# Side-chain swaps in a minibinder against an HPt domain-containing protein

The target is an HPt domain-containing protein from Prosthecomicrobium hirschii.

Target sequence: MAGGSAFEDRMRQLRGRFVERSRTDAEEVRAIRCHLKAGEPVSPEVLTHLFKTVHALAGAAGLFGFETVSEAALQVERILRAGETSAAEIAPSLAELGARLDEVVEAR

Starting binder sequence: GEADFSFIDELPSEERRELSKLLQKMLELIEEIEDGDDEAKRQFREVVEKALRLLSKFPPSQAREFKQKLHELLRAIARGSR

The two are predicted to dock like this:
Amino acid sequence: MAGGSAFEDRMRQLRGRFVERSRTDAEEVRAIRCHLKAGEPVSPEVLTHLFKTVHALAGAAGLFGFETVSEAALQVERILRAGETSAAEIAPSLAELGARLDEVVEAR
Amino acid sequence: GEADFSFIDELPSEERRELSKLLQKMLELIEEIEDGDDEAKRQFREVVEKALRLLSKFPPSQAREFKQKLHELLRAIARGSR
Repeated sequence: MAGGSAFEDRMRQLRGRFVERSRTDAEEVRAIRCHLKAGEPVSPEVLTHLFKTVHALAGAAGLFGFETVSEAALQVERILRAGETSAAEIAPSLAELGARLDEVVEAR
Repeated sequence: GEADFSFIDELPSEERRELSKLLQKMLELIEEIEDGDDEAKRQFREVVEKALRLLSKFPPSQAREFKQKLHELLRAIARGSR
């Protein structure tokens, strides 16, 4: 019976996959931030995908010890739920999330 | 690490079997939570609580490190579900 040692090994494996997926999430956030800085509109489809991304991050990041990612993702999620999609409303929280994701990617 | 989970072998066979099922379910639910599944968050909390209740039947010092990890997971899922 594998017991708790197998559990810890599997958790480590899942954490590694979360870190790798965070590269894709960081790229998504960066792309949206670039559009906002350029004064370009962000499509509803892109915002819908962003919502799904931050919802998943908020729930999972803390399980792997990335509490600040979870907190930043929750803040972006709250803004999106409120329907507040202007650059002034989203950009600060998205910058925070991007920074936290970059830290995950750099930490490996 | 090493010595970290030897307590499992010391549990009575029924509790050992049940704990193993709960641990496997936790791993499955974590993957669903990574996909944004809100029901999986609720089920994960319930499964962790069941594991803690199972372990509460034994001396408080038994499985201390493992119980601490389970409590950390509960706190993390609660913060991520607000």

Every structure described here, and every gain, loss or tie in binding, is a computational estimate rather than a measurement.

## Helices 2 and 4 and their neighbours

Relative to the starting design, swapping binder leucine 27 to proline and isoleucine 77 to valine strengthens the predicted interaction. In helix 2, Pro27 keeps the leucine's contacts with target Phe7 and Arg10 but not with Met11. In helix 4, the shorter Val77 only grazes target Leu63. These reduced contacts do not explain the gain. The mutant becomes the reference, the best design so far, on which further swaps are made.

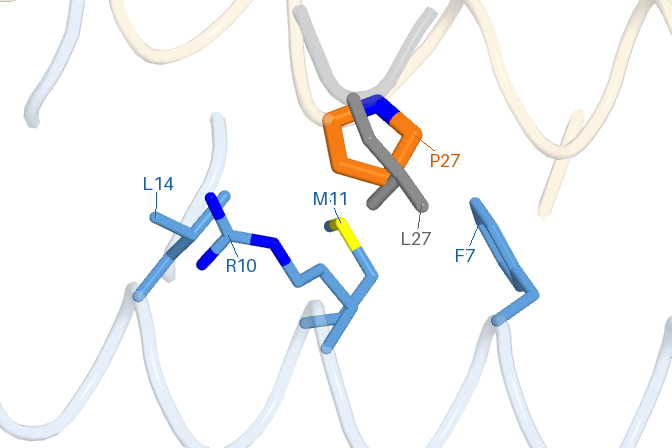
Leucine 27 to proline near target Phe7, Arg10, Met11 and Leu14, with the old side chain gray, the new one orange and target residues blue. Only one of the repeated predictions is pictured each time, with dashes for its possible hydrogen bonds; only those that persist from model to model count as bonds in the text.

The mutant with leucine 73 to methionine and alanine 76 to serine is set against the reference, and its predicted binding is far inferior. Both helix 4 positions still rest on target Leu63, and Ser76 adds a hydrogen bond to the backbone of target Gly62. A hydroxyl may fit this close, largely nonpolar contact less well than alanine's methyl group. Neither swap is kept.

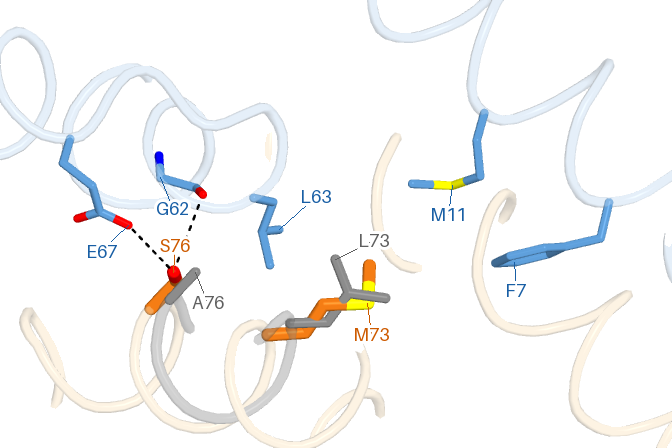
Alanine 76 to serine and leucine 73 to methionine, with target Phe7, Met11, Gly62, Leu63 and Glu67.

With lysine 41 to leucine, phenylalanine 44 to tryptophan and arginine 82 to phenylalanine, modelled binding moves sharply downward, and no reliable complex emerges. In the reference, Phe44 of helix 3 lies against target Leu63, while Lys41 and the terminal Arg82 are peripheral. The larger tryptophan may crowd the packing around that leucine, though the three swaps cannot be separated.

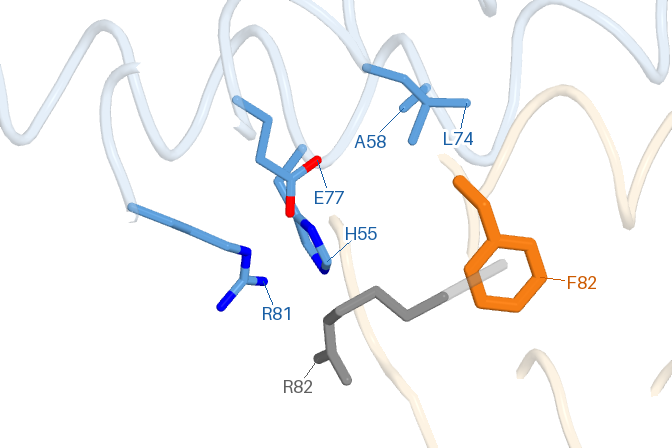
Arginine 82 to phenylalanine, overlaid on the reference pose, with target His55, Leu74, Glu77 and Arg81.

By the model's reckoning, isoleucine 33 to lysine with lysine 69 to leucine gives a far weaker binder, whose position on the target is uncertain. Ile33 of helix 2 covers target Gly59, Ala60 and Leu63, a patch with no charged side chain to pair with a lysine. This seems a likelier cause than the loss of Lys69, which by now only brushes target Glu8.

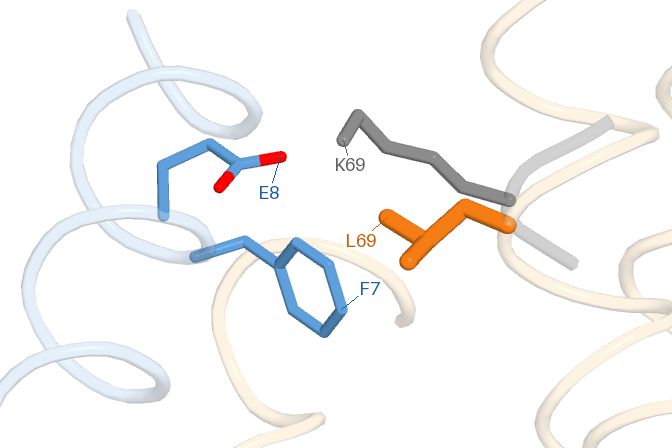
Lysine 69 to leucine, overlaid on the reference pose, with target Phe7 and Glu8.

Under isoleucine 30 to arginine, aspartate 38 to serine and arginine 82 to valine, predicted binding is severely impaired, with no dependable docking arrangement. Ile30 sits among target Met11, Leu14, Leu63 and Phe64, where burying a charge is probably costly. The mutant also removes the helix 3 carboxylate that hydrogen-bonds to target His55.

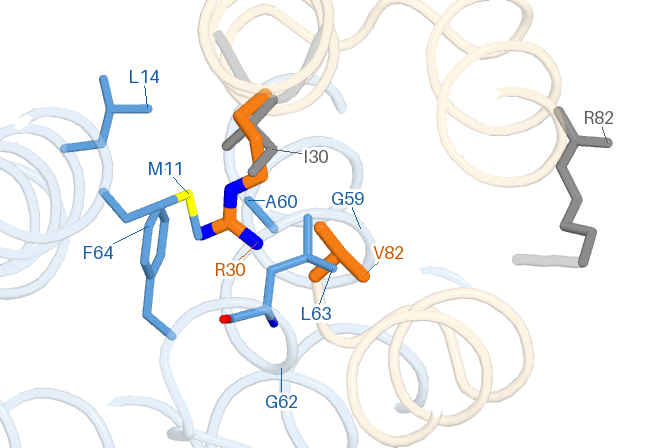
Isoleucine 30 to arginine and arginine 82 to valine, overlaid on the reference pose, with target Met11, Leu14, Leu63 and Phe64.

Put simply, aspartate 9 to glutamate, alanine 76 to glycine and arginine 82 to glutamine are expected to make the binder stick much less tightly. Glu9 gains a hydrogen bond to the backbone of target Met1, and Gln82 removes a like-charge pairing with target Arg81. Gly76, however, loses alanine's snug fit against target Gly62 and Leu63. Glycine also tends to destabilize helices, so this swap plausibly outweighs the others.

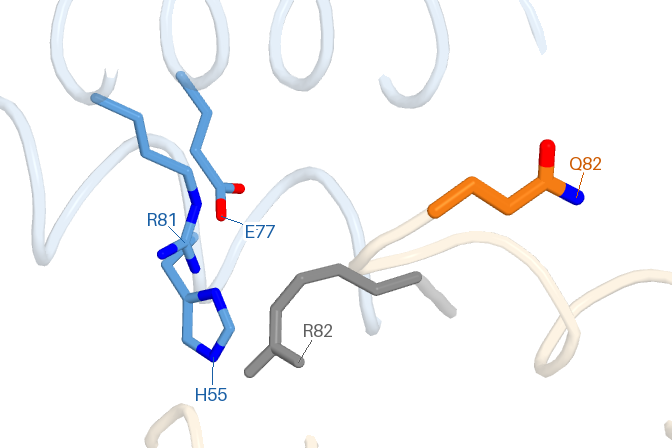
Arginine 82 to glutamine, with target His55, Glu77 and Arg81.

Relative to the reference, glutamate 31 to valine with alanine 76 to lysine makes the predicted interaction far weaker, leaving no trustworthy pose. Valine cannot form the salt bridges that Glu31 of helix 2 makes with target Arg10 and Arg17. Lysine is probably too long and polar for alanine's place against target Gly62 and Leu63. Either swap could account for the loss.

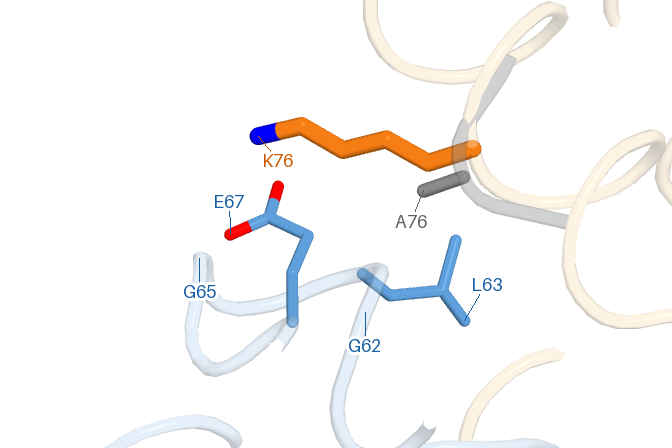
Alanine 76 to lysine, with target Gly62, Leu63, Gly65 and Glu67.

## Helix 1 and the edges of the interface

When the mutant with aspartate 9 to leucine and lysine 41 to glutamine is compared with the reference, its computed binding is inferior. Position 9, in helix 1, skims target Met1 before and after. Gln41 stays near target Gly59 but loses lysine's faint contact with His55. Such small differences offer no clear explanation, and the reference stands.

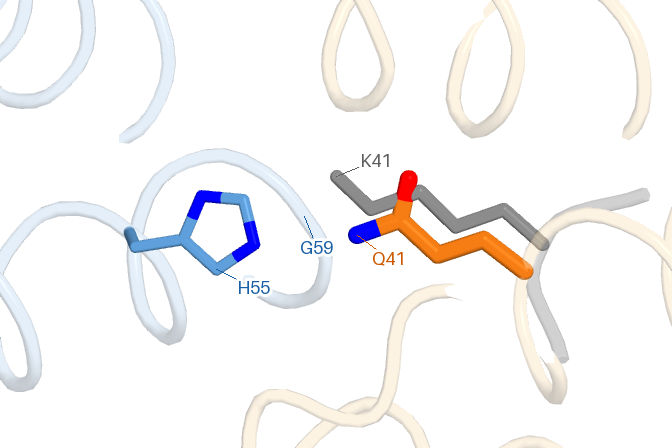
Lysine 41 to glutamine, with target His55 and Gly59.

Per the model, binding after leucine 23 to asparagine and glutamate 34 to aspartate falls steeply, and the binder cannot be placed with confidence. Both positions lie in helix 2. Asparagine puts a polar amide where leucine meets the ring of target Phe7. Aspartate, shorter than glutamate, may hold its charge too close to target Ala60 and Phe64.

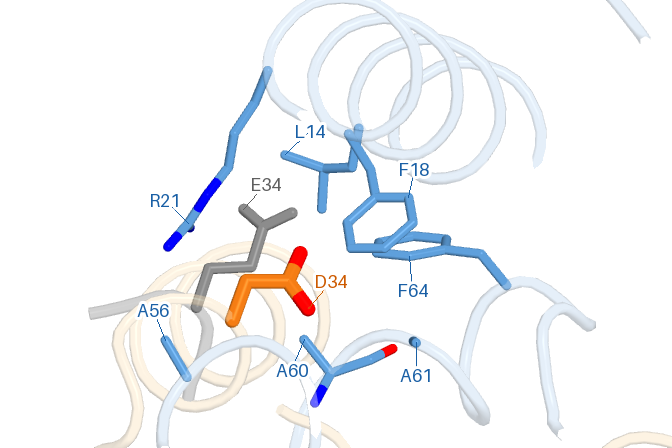
Glutamate 34 to aspartate, overlaid on the reference pose, with target Arg21, Ala60 and Phe64.

The model rates the mutant with phenylalanine 5 to tryptophan, leucine 23 to methionine and arginine 45 to lysine a stronger binder than the reference. Phe5 of helix 1 lies against target Gly4 and Glu8. Trp5 extends the packing to target Phe7 and, having a ring NH that phenylalanine lacks, can hydrogen-bond to Glu8 and the Gly4 backbone. Met23 maintains the contact with target Phe7, and position 45 stays off the interface. Tryptophan is a plausible but unproven source of the gain, and all three swaps enter the reference.

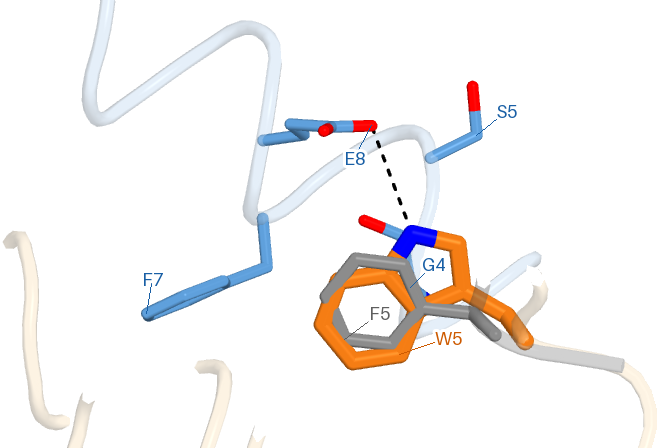
Phenylalanine 5 to tryptophan, with target Gly4, Ser5, Phe7 and Glu8.

## The far end of helix 2 and the N-terminal loop

With alanine 3 to glutamate and glutamate 34 to leucine, predicted binding is essentially preserved. Glu3, in the N-terminal loop, keeps a backbone hydrogen bond to target Glu8 and packs against it, but brings like charges together. Leu34 gives up a salt bridge with target Arg17 and contact with Ala60, and lies against target Phe18 and Phe64. The effects may offset one another, and the swaps are not adopted.

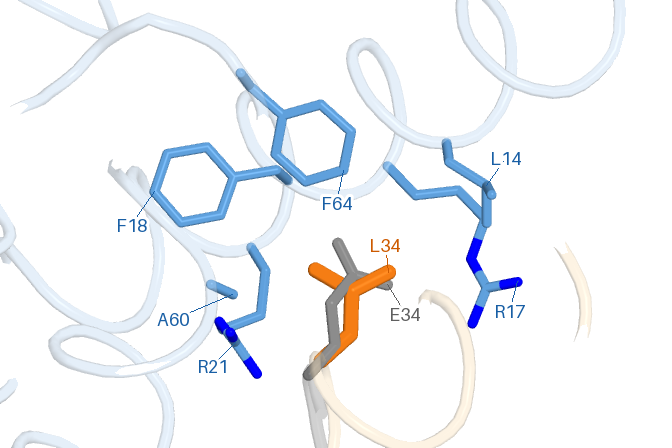
Glutamate 34 to leucine, with target Arg17, Phe18, Arg21 and Phe64.

Swapping isoleucine 30 to methionine and glycine 80 to threonine is predicted to make the binder stick less tightly. Met30 still meets target Met11, Leu63 and Phe64 but loses Leu14, suggesting that the branched isoleucine fills this hollow better. Thr80 in helix 4 presses on target Ala58 and Gly59, which glycine only skims, and may crowd them. The reference is retained.

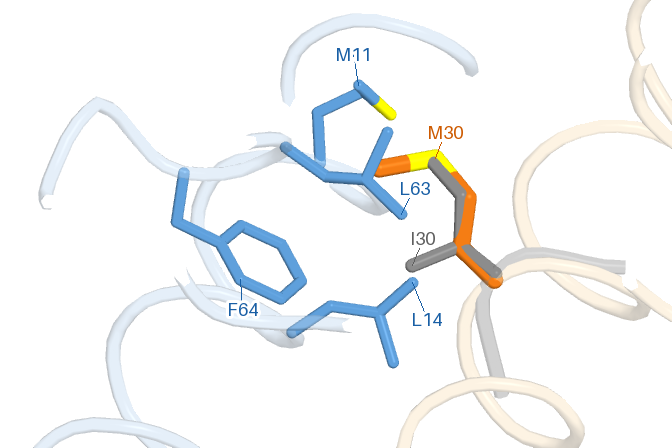
Isoleucine 30 to methionine, with target Met11, Leu14, Leu63 and Phe64.

Relative to the reference, alanine 3 to isoleucine with glutamate 34 to alanine makes the modelled interaction stronger. Ile3 loses the backbone hydrogen bond to target Glu8. Ala34 sheds glutamate's side-chain contacts, including the salt bridge to target Arg17, but keeps the backbone hydrogen bond to target Arg21. Elsewhere, binder Val77 settles onto target Leu63, and binder Trp5 loses its bond to target Gly4. The contacts do not clearly explain the gain, although alanine favors helices and takes a charge away from a partly nonpolar site. Both swaps are carried forward.

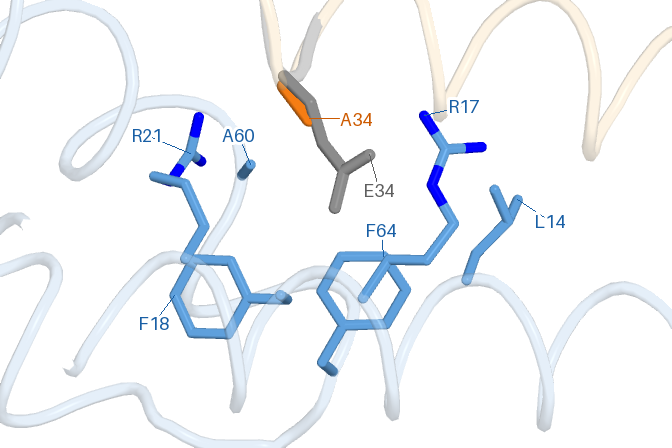
Glutamate 34 to alanine, with target Arg17, Arg21, Ala60 and Phe64.

Set against this reference, the mutant with glutamate 2 to serine and lysine 25 to glutamate is practically indistinguishable in predicted binding. Ser2 forms a hydrogen bond to target Glu8, while position 25 in helix 2 has no lasting target contact. A bond from an exposed terminal loop may be worth little in competition with water. Neither swap is kept.

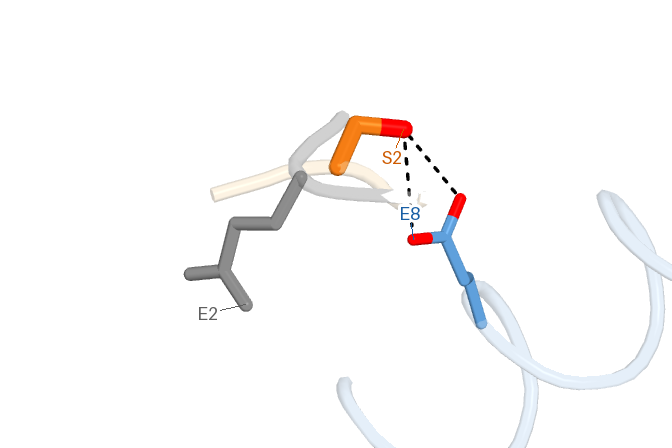
Glutamate 2 to serine, with target Glu8.

After aspartate 35 to glutamate, alanine 40 to glycine and lysine 41 to arginine, computed binding moves neither up nor down to any clear degree. Position 35 remains at the fringe of target Ala56, and neither Gly40 nor Arg41 in helix 3 engages the target. Hydrogen bonds appear from binder Trp5 to target Gly4 and from binder Gly36 to target His55 without evident benefit, so the reference stays.

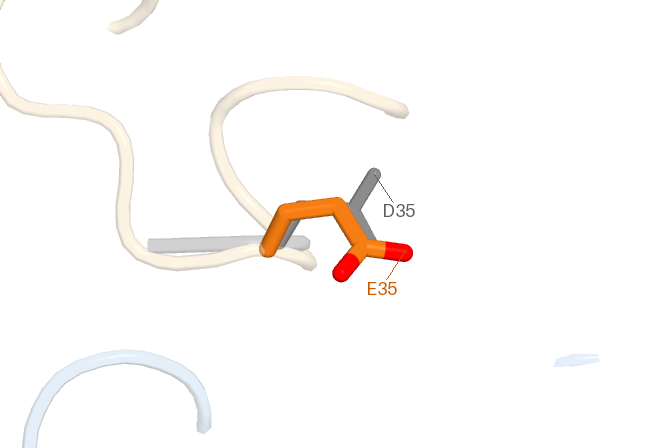
Aspartate 35 to glutamate, with no target residue close enough to be drawn.

## The central contacts and the C-terminus

By the model's reckoning, the mutant with glutamate 31 to threonine and isoleucine 33 to methionine is a far weaker binder than the reference. Thr31 loses the salt bridges to target Arg10 and Arg17 and hardly reaches Leu14. Met33 retains target Leu63 but no longer covers Gly59 and Ala60, and binder Val77 slips off Leu63. Both charge pairing and shape fit appear to suffer.

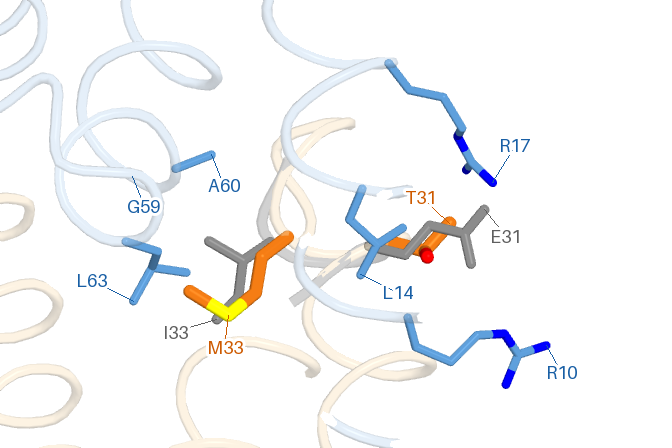
Isoleucine 33 to methionine and glutamate 31 to threonine, with target Arg10, Arg17, Gly59, Ala60 and Leu63.

Under leucine 73 to methionine and arginine 82 to leucine, predicted binding is about maintained. Met73 meets target Leu63 as leucine does, and Leu82 adds contacts with target Leu74 and Arg78. The swaps are not adopted, but the tolerance of Met73 points to Ser76 as the likelier cause of the earlier loss with that pair.

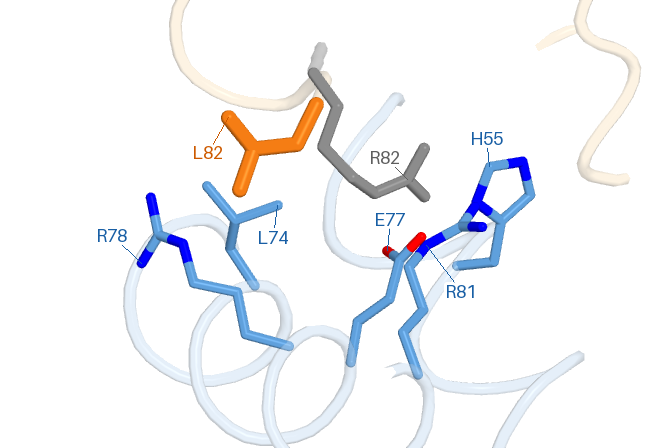
Arginine 82 to leucine, with target Leu74, Arg78 and Arg81.

In plain terms, glycine 1 to alanine with methionine 26 to tryptophan is expected to make the binder hold on much less tightly. Position 1 stays clear of the target. Trp26 in helix 2 still touches target Phe7, but binder Pro27 and Phe66 lose that ring, and binder Glu31 loses its salt bridge to target Arg10. The bulky indole probably pushes its neighbours out of register.

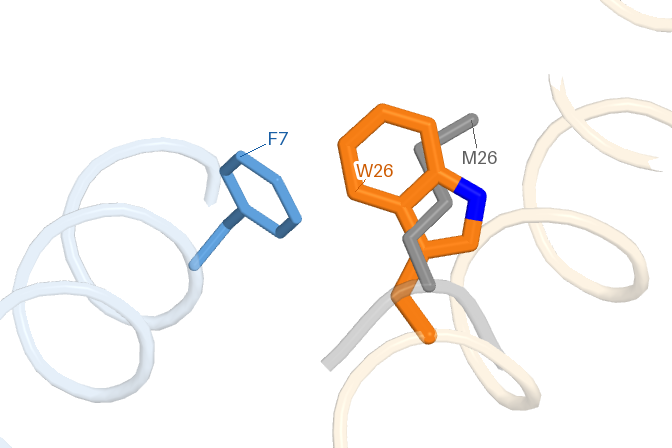
Methionine 26 to tryptophan, with target Phe7.

Relative to the reference, proline 27 to valine, glutamate 31 to glutamine and isoleucine 33 to tyrosine make the predicted interaction far weaker, with no credible bound arrangement. Glutamine lacks the charge that pairs with target Arg10 and Arg17, and tyrosine is probably too large for the surface at target Gly59 and Ala60. The effect of replacing the proline beside target Phe7 cannot be judged separately.

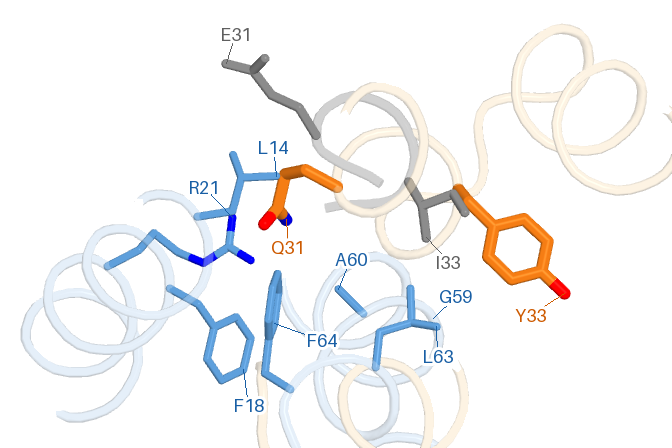
Isoleucine 33 to tyrosine and glutamate 31 to glutamine, overlaid on the reference pose, with target Leu14, Gly59, Ala60 and Leu63.

## The interface as a whole

The best design overall carries Ile3, Trp5, Met23, Pro27, Ala34, Lys45 and Val77. It is predicted to bind far better than the starting design, and its interface is modelled with confidence.

Final binder sequence: GEIDWSFIDELPSEERRELSKLMQKMPELIEEIADGDDEAKRQFKEVVEKALRLLSKFPPSQAREFKQKLHELLRAVARGSR

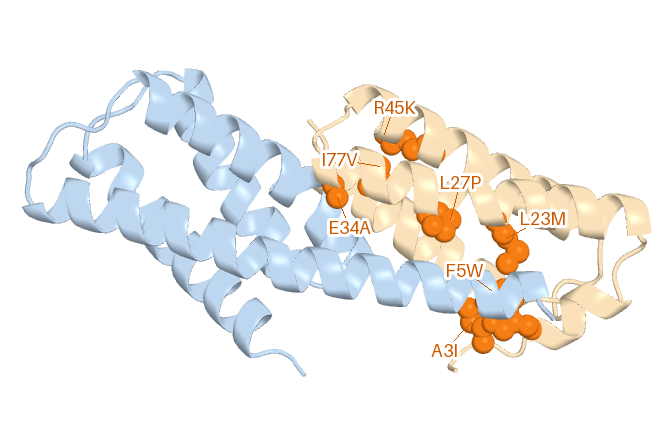
The final complex, with the target pale blue, the binder pale orange and side chains that differ from the start as orange spheres.

The predictions favor a closely fitted nonpolar core. Binder Ile30 fills the hollow formed by target Met11, Leu14, Leu63 and Phe64, and binder Ile33 covers target Gly59 and Ala60. Binder Phe44, Leu73, Ala76 and Val77 join them around target Leu63, with methionine apparently acceptable at 73 and alanine preferred at 76. Target Phe7 anchors a second cluster, made of binder Trp5, Met23, Met26, Pro27 and Phe66.

Around the core, the favored design pairs binder Glu31 with target Arg10 and Arg17, binder Asp38 with target His55, and binder Arg79 with target Glu67. Position 34 keeps its backbone bond to target Arg21 and needs no charge.

Since the swaps come in groups, individual preferences remain inferences. The predictions argue against charged or polar side chains at binder positions 23, 30, 33 and 76, larger aromatic ones at 26, 33 and 44, glycine at 76, and removal of the carboxylate at 31. Extra contacts at the chain ends bring little predicted benefit and do not make up for a disturbed core.